Scientist: The target comes from a cyanobacterial multi-sensor hybrid histidine kinase, and may be a single domain of it: MIQQISSQQPLRALVVDDDLDSVILMTTVLEIHGIDVTATMSAAQALQAISSLPHILIADLAMPFVDGFDLIRQVRNLPPNQGGEVPAIAVSAWVAVETQERAMNCGFQKFLAKPYPPSDLIDLVSQVTGWKVSEPEFAA

The starting design is a 67-residue minibinder: ESKRERAEKFIRRLKKLLKRLLERAELGKADKDKDPDDPSPPDRQLLSAIRMVLKYLKELLERLEDE

Predicted complex (target, then binder):
Amino acid sequence: MIQQISSQQPLRALVVDDDLDSVILMTTVLEIHGIDVTATMSAAQALQAISSLPHILIADLAMPFVDGFDLIRQVRNLPPNQGGEVPAIAVSAWVAVETQERAMNCGFQKFLAKPYPPSDLIDLVSQVTGWKVSEPEFAA
Amino acid sequence: ESKRERAEKFIRRLKKLLKRLLERAELGKADKDKDPDDPSPPDRQLLSAIRMVLKYLKELLERLEDE
């Protein structure tokens, strides 16, 4: 795993989940750890935001209209310089092995089961991006 | 923004989220026509989310006390 010290720019995460409370929770957890978050509430919004080349995509699978499987397939059809290779974590309450395998086959690198401990989210972000994510800055 | 101010901002955000989650939990209890033996994933997930928020709030408050 390649670690990168973020001395100038924070890690940038794109979060997509159609449930507002889930977005607020994940955004808060990530921001406490120094991660800059772009929060979206639909796959269409996330597809538009990919052009900003986030360092990681964290996407809920159970979204209406365009679900997380559809989203990642569309992302992986993009050229690399348009975000097509962005490291991605699938997030879902759907924890069956078949669902996790489908997420990987569609292009996600890791799967995070809901509900998740905040430390598991941060550990997966570090694993997938290779970045060393800091402890909360207000901890002594 | 000081470390204390940042932590207080996150605590306020988590308190607001907790209030929203508790209100959602009350609405789920109001759906009494639902089969009580049906273990709906949304109800279980909602209660688990409430527990997560409470746990994280406790951790943040403890870190502020240590500061």

How does it sit?

Colleague: With two helices against the target. On the first, binder Phe10, Leu14 and Leu17 cover a stretch of target helix including Ile24, Leu25, Thr28 and Ile32, while Arg13, Arg20 and Arg24 pair with acidic side chains. On the second, binder Met52 and Tyr56 reach target Pro115 and Pro118. All structures and binding effects here are computed, not measured.

Scientist: The best design so far is our reference. The first candidate has Lys3Phe and Arg20Asn. Binder Lys3 touches target Glu137 and Phe138, hydrogen-bonding to the Glu137 backbone, and Arg20 forms a salt bridge with target Asp21. How would these edits change engagement?

Colleague: They weaken predicted engagement, and no reliable pose emerges. Asparagine cannot replace the salt bridge, but either edit could be responsible.

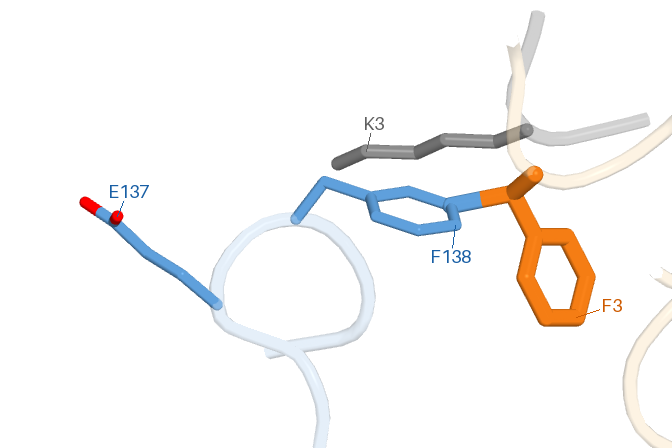
Lys3Phe near target Glu137 and Phe138, with the old side chain gray, the new one orange and target residues blue. In every panel, a dashed line is a polar contact in that particular model; only those that persist from model to model count as bonds in the text.

Scientist: Next come Leu17Phe and Leu60Arg. Leu17 rests on target Asp21, Ile24 and Leu25, and Leu60 on Ile32 and Phe138. True or false: this candidate binds less tightly than the reference.

Colleague: True, it is predicted to bind less tightly, and its placement is uncertain. Crowding at 17 or a charge against nonpolar surface at 60 might explain that.

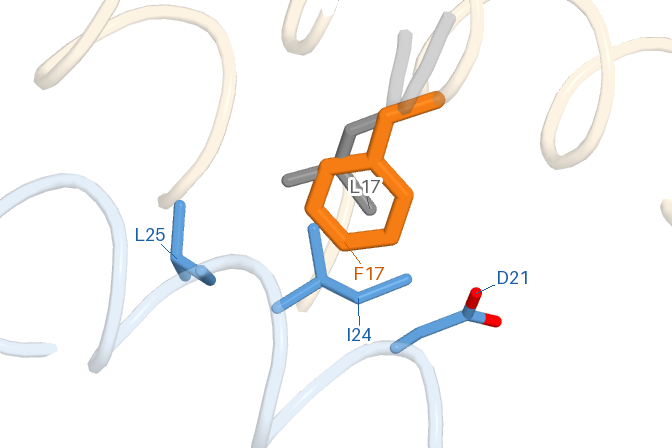
Leu17Phe with target Asp21, Ile24 and Leu25.

Scientist: Judge Arg13Phe. The arginine touches target Ile24, hydrogen-bonds to Thr28 and pairs with Glu31. Does binding drop?

Colleague: Yes, predicted binding drops sharply, leaving no dependable pose. Phenylalanine can make neither polar interaction, which probably accounts for it.

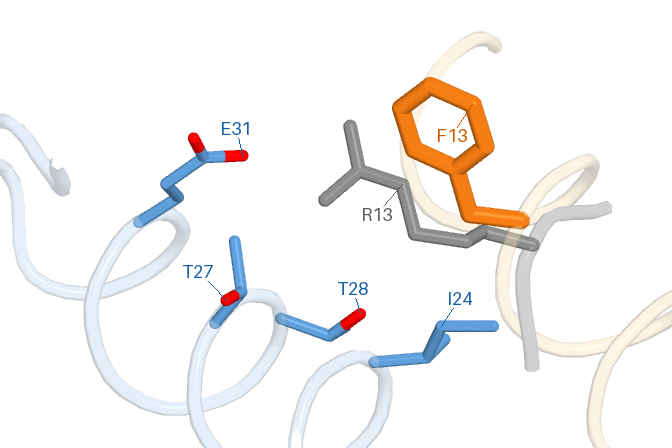
Arg13Phe with target Ile24, Thr27, Thr28 and Glu31.

Scientist: Take Lys3Gln with Glu59Tyr. Lys3 touches target Glu137 and Phe138, while Glu59 has no steady partner. Tighter or looser?

Colleague: Tighter in the prediction, so this becomes the reference. Gln3 keeps no steady contact, but Tyr59 lies against target Pro136 and Phe138. Binder Gln45 gains target Lys114, Met52 trades Pro115 for Pro118, and Ala7 leaves Phe138. A ring plausibly suits that nonpolar tail, though neither edit is isolated.

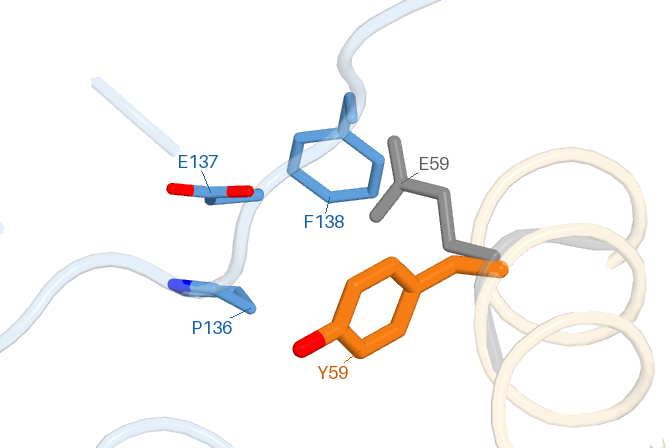
Glu59Tyr with target Pro136, Glu137 and Phe138, the old binder laid onto the new pose.

Scientist: Now Tyr56Ala and Leu60Ile. Tyr56 touches target Val29, Ile32, Pro118 and Phe138 and hydrogen-bonds to His33. Leu60 only grazes Ile32. Do they damage binding?

Colleague: They do; modelled binding suffers. Ile60 meets target Ile32 and Phe138, but Ala56 just brushes Leu25, Val29 and Pro118. The ring's lost contacts may go uncompensated in this setting.

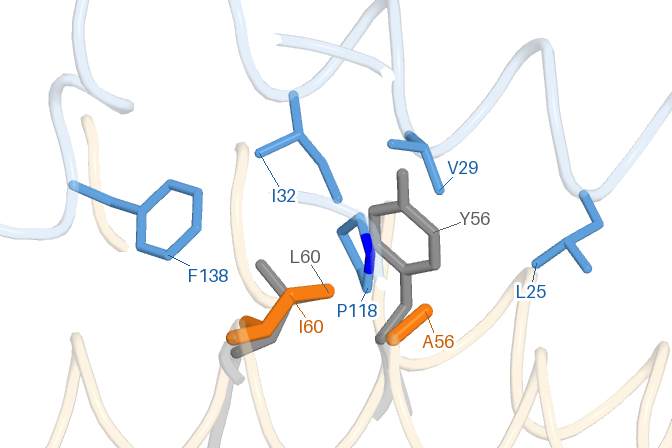
Tyr56Ala and Leu60Ile with target Leu25, Val29, Ile32, Pro118 and Phe138, the old binder laid onto the new pose.

Scientist: Lys55 scarcely reaches target Phe138. Does Lys55Met leave binding unchanged?

Colleague: No, predicted binding goes up, and the edit joins the reference. Met55 settles against target Pro118. An uncharged, flexible chain is likely a better partner for the proline ring.

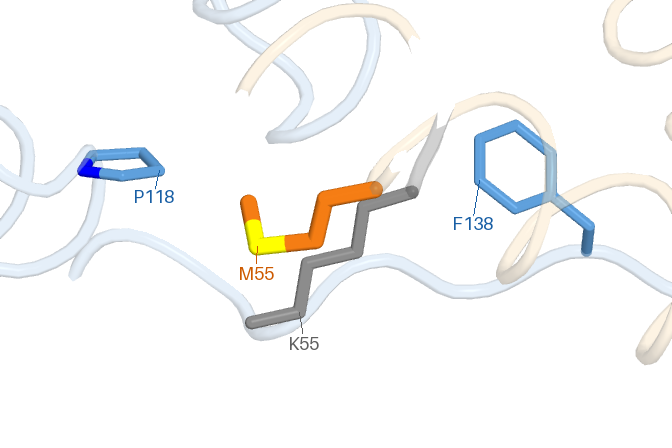
Lys55Met with target Pro118 and Phe138.

Scientist: Consider Phe10Ala, Arg24Tyr, Tyr59Asp and Arg63Leu together. Phe10 touches target Glu31 and Ile32, Arg24 pairs with Asp19 and Asp21, Tyr59 covers Pro136 and Phe138, and Arg63 has no steady contact. What happens to engagement?

Colleague: It is predicted to weaken greatly, with no trustworthy pose. Two packing rings and two salt bridges go at once, so the blame cannot be assigned.

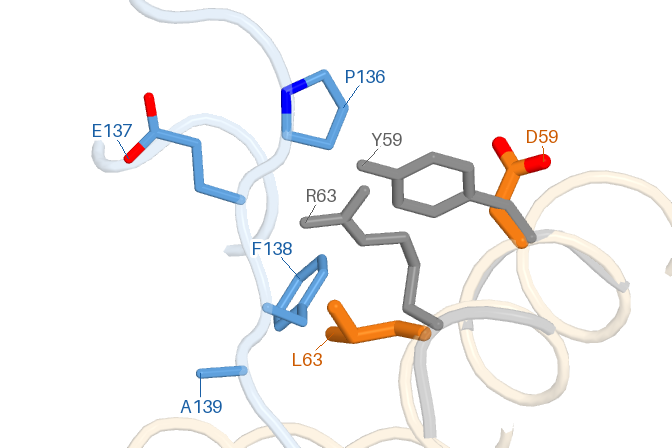
Tyr59Asp and Arg63Leu with target Pro136, Glu137, Phe138 and Ala139, the variant laid onto the earlier design's pose.

Scientist: Gln45 lightly touches target Ala93 and Lys114. True or false: Gln45Lys binds less tightly than the reference.

Colleague: True, according to the prediction. Lys45 lies against target Lys114, and repulsion between the two positive charges is a likely cost in this pose.

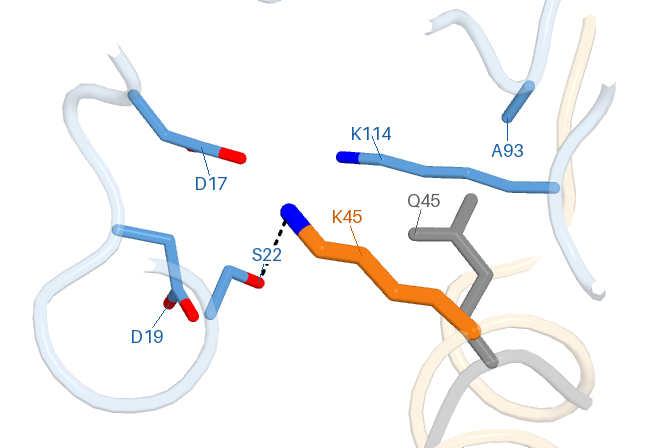
Gln45Lys with target Asp17, Asp19, Ser22, Ala93 and Lys114.

Scientist: Judge Phe10Leu, where the ring sits on target Glu31 and Ile32. Does binding drop?

Colleague: Yes, computed binding falls steeply. Leu10 only skims target Thr28, Glu31 and Ile32. Being hydrophobic seems insufficient here without the ring's reach and broad face.

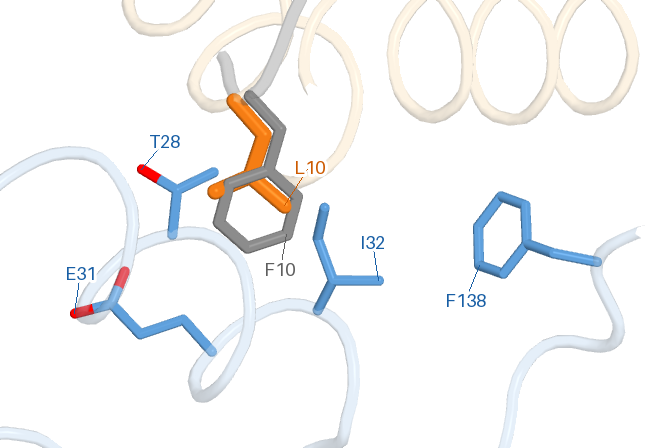
Phe10Leu with target Thr28, Glu31, Ile32 and Phe138.

Scientist: Ala49 makes faint contact with target Leu25. Is Ala49Leu a tighter or a looser binder?

Colleague: Looser, as modelled. Leu49 meets target Ser22 and the binder shifts. Its Arg63 gains target Phe138, but Arg13 leaves Ile24 and Tyr59 leaves Phe138. With these neighbors, the added bulk may displace useful contacts.

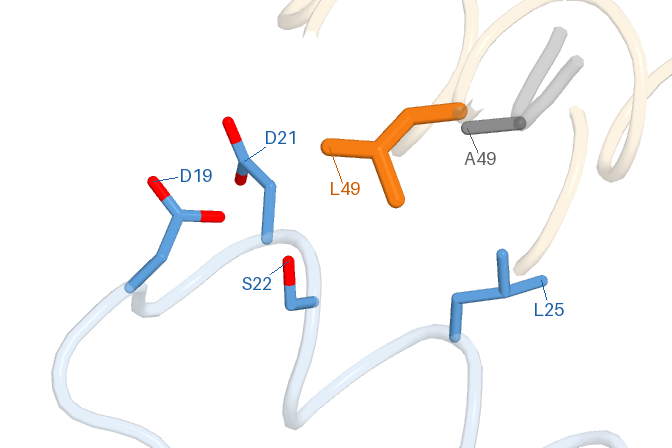
Ala49Leu with target Asp19, Asp21, Ser22 and Leu25.

Scientist: Next are Gln3Tyr, Arg20Pro, Tyr56Asp and Leu64Phe. Gln3 and Leu64 have no steady partners, Arg20 pairs with target Asp21, and Tyr56 touches Val29, Ile32, His33 and Pro118. Is binding damaged?

Colleague: Badly, in the prediction, and no pose is convincing. Proline removes a salt bridge and tends to break helices, while aspartate brings charge to a largely nonpolar patch. Either could contribute.

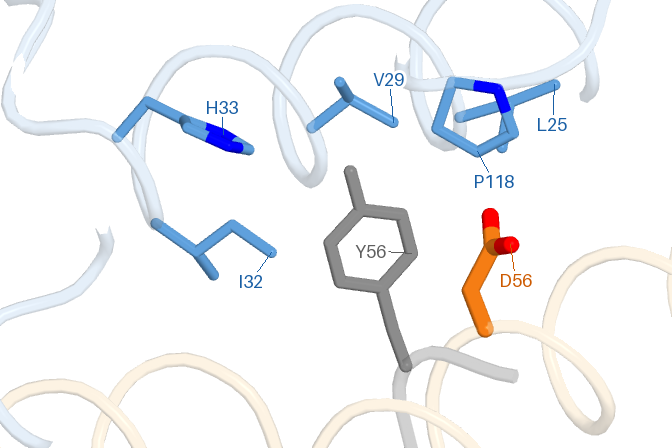
Tyr56Asp with target Leu25, Val29, Ile32, His33 and Pro118.

Scientist: What about Arg4Met, Arg13Trp, Tyr59Val and Arg63Met? Arg4 and Arg63 lack steady contacts, Arg13 holds target Ile24, Thr28 and Glu31, and Tyr59 covers Pro136 and Phe138. Is binding unchanged?

Colleague: No, predicted binding goes far down, without a reliable pose. That fits the earlier result with a ring replacing Arg13, although the other edits may matter too.

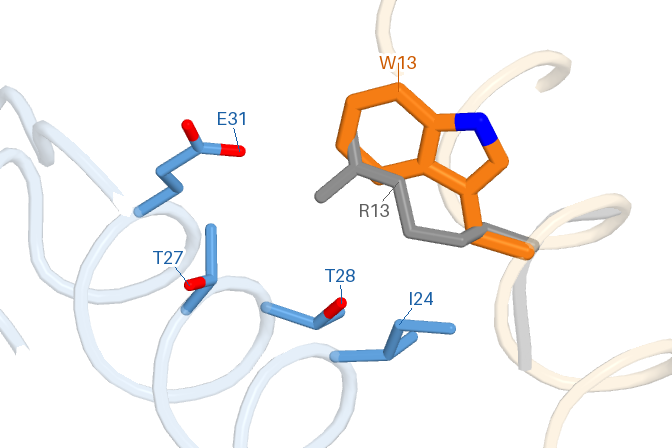
Arg13Trp with target Ile24, Thr27, Thr28 and Glu31, the variant laid onto the earlier design's pose.

Scientist: Then Tyr56Ala with Glu67Leu. Tyr56 touches target Val29, Ile32 and Pro118 and hydrogen-bonds to His33, while Glu67 has no steady partner. How does engagement change?

Colleague: Modelled engagement weakens. Ala56 barely reaches target Pro118, and Leu67 grazes Phe138. The binder shifts, making some new contacts, but its Met52 and Met55 lose Pro118 and Tyr59 loses Phe138. Those losses may outweigh the gains.

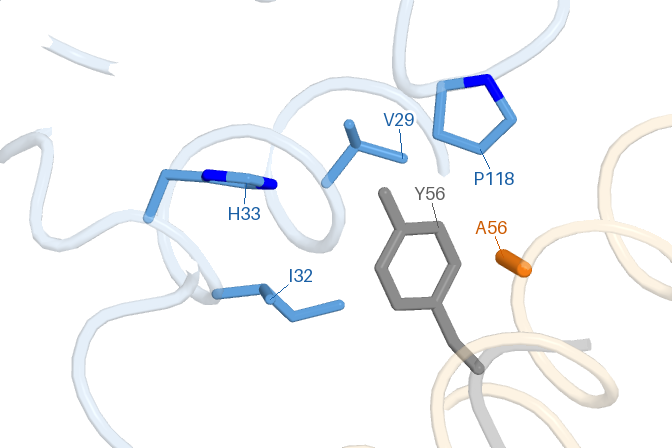
Tyr56Ala with target Val29, Ile32, His33 and Pro118.

Scientist: Now Leu21Val, Ala49Leu, Tyr56Ala and Glu65Ala. Binder Leu21 touches target Asp21, Ala49 grazes Leu25, Tyr56 has those same partners, and Glu65 has no steady one. True or false: this binds less tightly.

Colleague: False; it is predicted to bind more tightly, and becomes the reference. Val21 and Leu49 both touch target Asp21, Ala56 brushes Leu25, Val29 and Pro118, and Ala65 stays free. The pose shifts: binder Met52 gains target Lys114 and Pro115, and Gln3 gains Phe138, while Ser48 leaves Pro115 and both methionines leave Pro118.

Scientist: Why, given the earlier results at 49 and 56?

Colleague: Perhaps more bulk at one end of the helix and less further along let it reseat in a way neither edit allows separately. That is an inference, and the gain belongs to all four together.

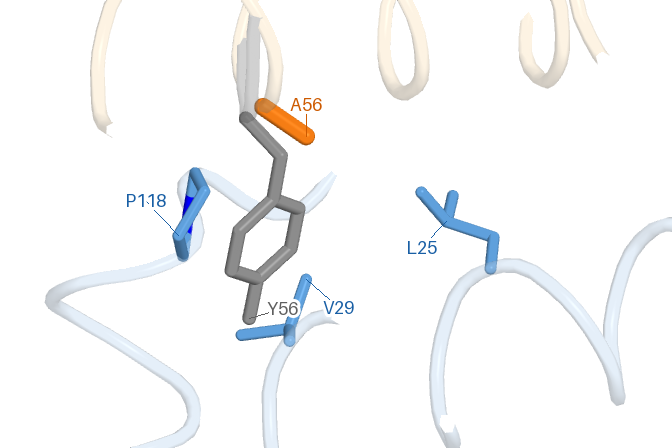
Tyr56Ala with target Leu25, Val29 and Pro118, the old binder laid onto the new pose.

Scientist: Judge Leu17Tyr. The leucine still sits on target Asp21, Ile24 and Leu25. Does binding drop?

Colleague: Yes, predicted binding drops heavily, and no clear pose remains. Together with the Leu17Phe candidate, this suggests the site is too snug for an aromatic ring.

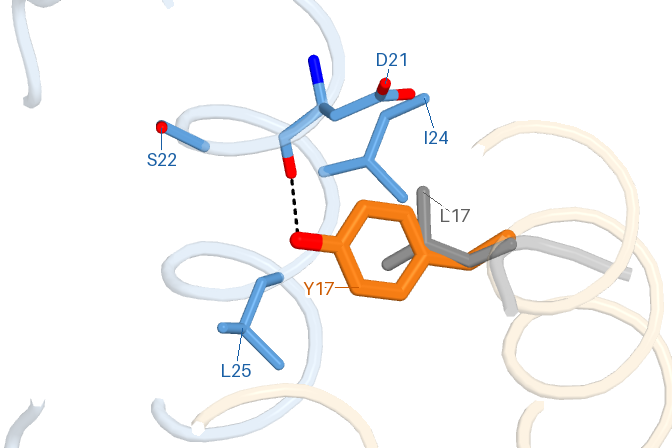
Leu17Tyr with target Asp21, Ser22, Ile24 and Leu25.

Scientist: Take Gln45Lys with Ser48Thr. Gln45 now grazes target Asp19, and Ser48 grazes Lys114 and Pro115. Tighter or looser?

Colleague: Neither; predicted affinity about matches the reference, which stays. Lys45 touches target Asp19, and Thr48 rests on Lys114 and Pro115. Lysine may be easier to tolerate beside an acid than against Lys114, but the added contacts bring no clear gain.

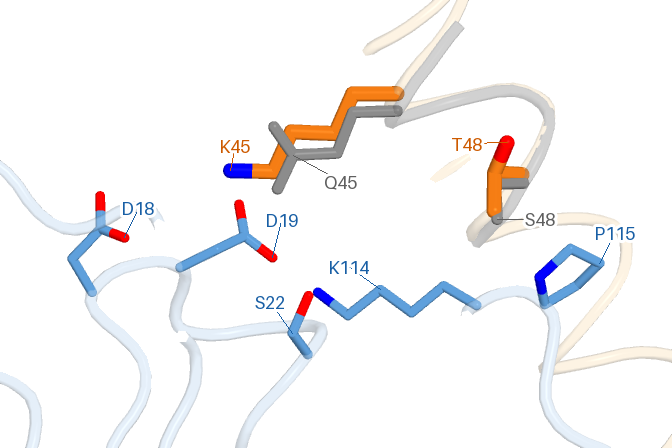
Ser48Thr and Gln45Lys with target Asp18, Asp19, Ser22, Lys114 and Pro115.

Scientist: Consider Leu49Arg and Met52Tyr. Leu49 touches target Asp21, and Met52 spans Leu25, Lys114, Pro115 and Tyr116. Do they damage binding?

Colleague: They do; computed binding suffers severely. Arg49 forms a salt bridge with target Asp19, and Tyr52 hydrogen-bonds to Tyr116 while losing Lys114. Binder Val53 leaves target Leu25, and Met55 leaves Pro115 and Pro117. Bulkier side chains may disrupt packing, though the contacts don't fully explain so large a fall.

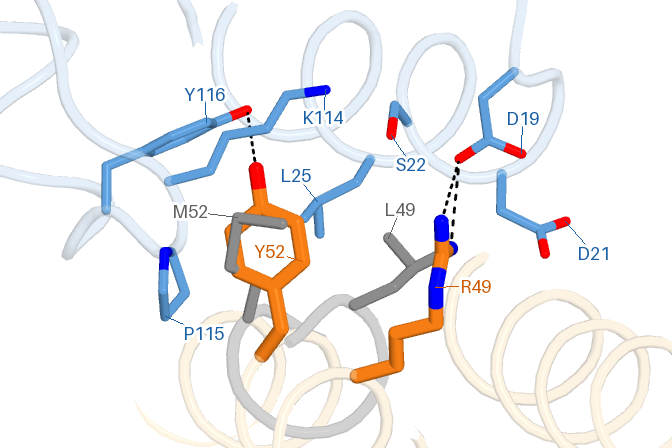
Met52Tyr and Leu49Arg with target Asp19, Asp21, Ser22, Leu25, Lys114, Pro115 and Tyr116.

Scientist: Which design is best overall?

Colleague: The one carrying Lys3Gln, Leu21Val, Ala49Leu, Lys55Met, Tyr56Ala, Glu59Tyr and Glu65Ala. It is predicted to bind far better than the start, with a confidently modelled interface: ESQRERAEKFIRRLKKLLKRVLERAELGKADKDKDPDDPSPPDRQLLSLIRMVLMALKYLLERLADE

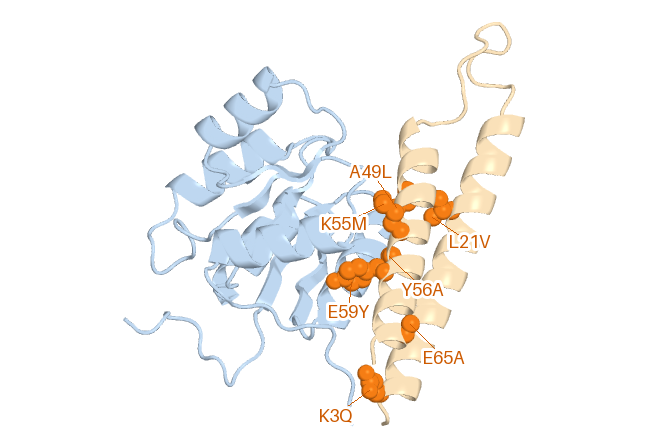
The whole final complex, with the target pale blue, the binder pale orange and side chains that differ from the start as orange spheres.

Scientist: So what does this target want?

Colleague: On the binder's first helix, the predictions favor phenylalanine at 10 over target Thr28, Glu31 and Ile32, and leucine at 17 against Ile24 and Leu25. They favor arginine at 13 for target Thr28 and Glu31. Binder Arg20 and Arg24 pair with the Asp19 and Asp21 patch, though neither is tested alone.

On the second helix, they favor flexible nonpolar chains, with Met52 and Met55 along target Lys114 to Pro117. Binder Tyr59 ends up hydrogen-bonding to target His33 and touching Pro118 and Ser119, while Leu60 and Leu64 cover Ile32 and Phe138, and Arg63 pairs with Glu135. Leu49 and Ala56 are favored only in combination, alongside Val21 and Ala65.

The predictions argue against aromatic rings at binder positions 13 and 17, a smaller side chain at 10, a positive charge against target Lys114, and the pairing of Arg49 with Tyr52.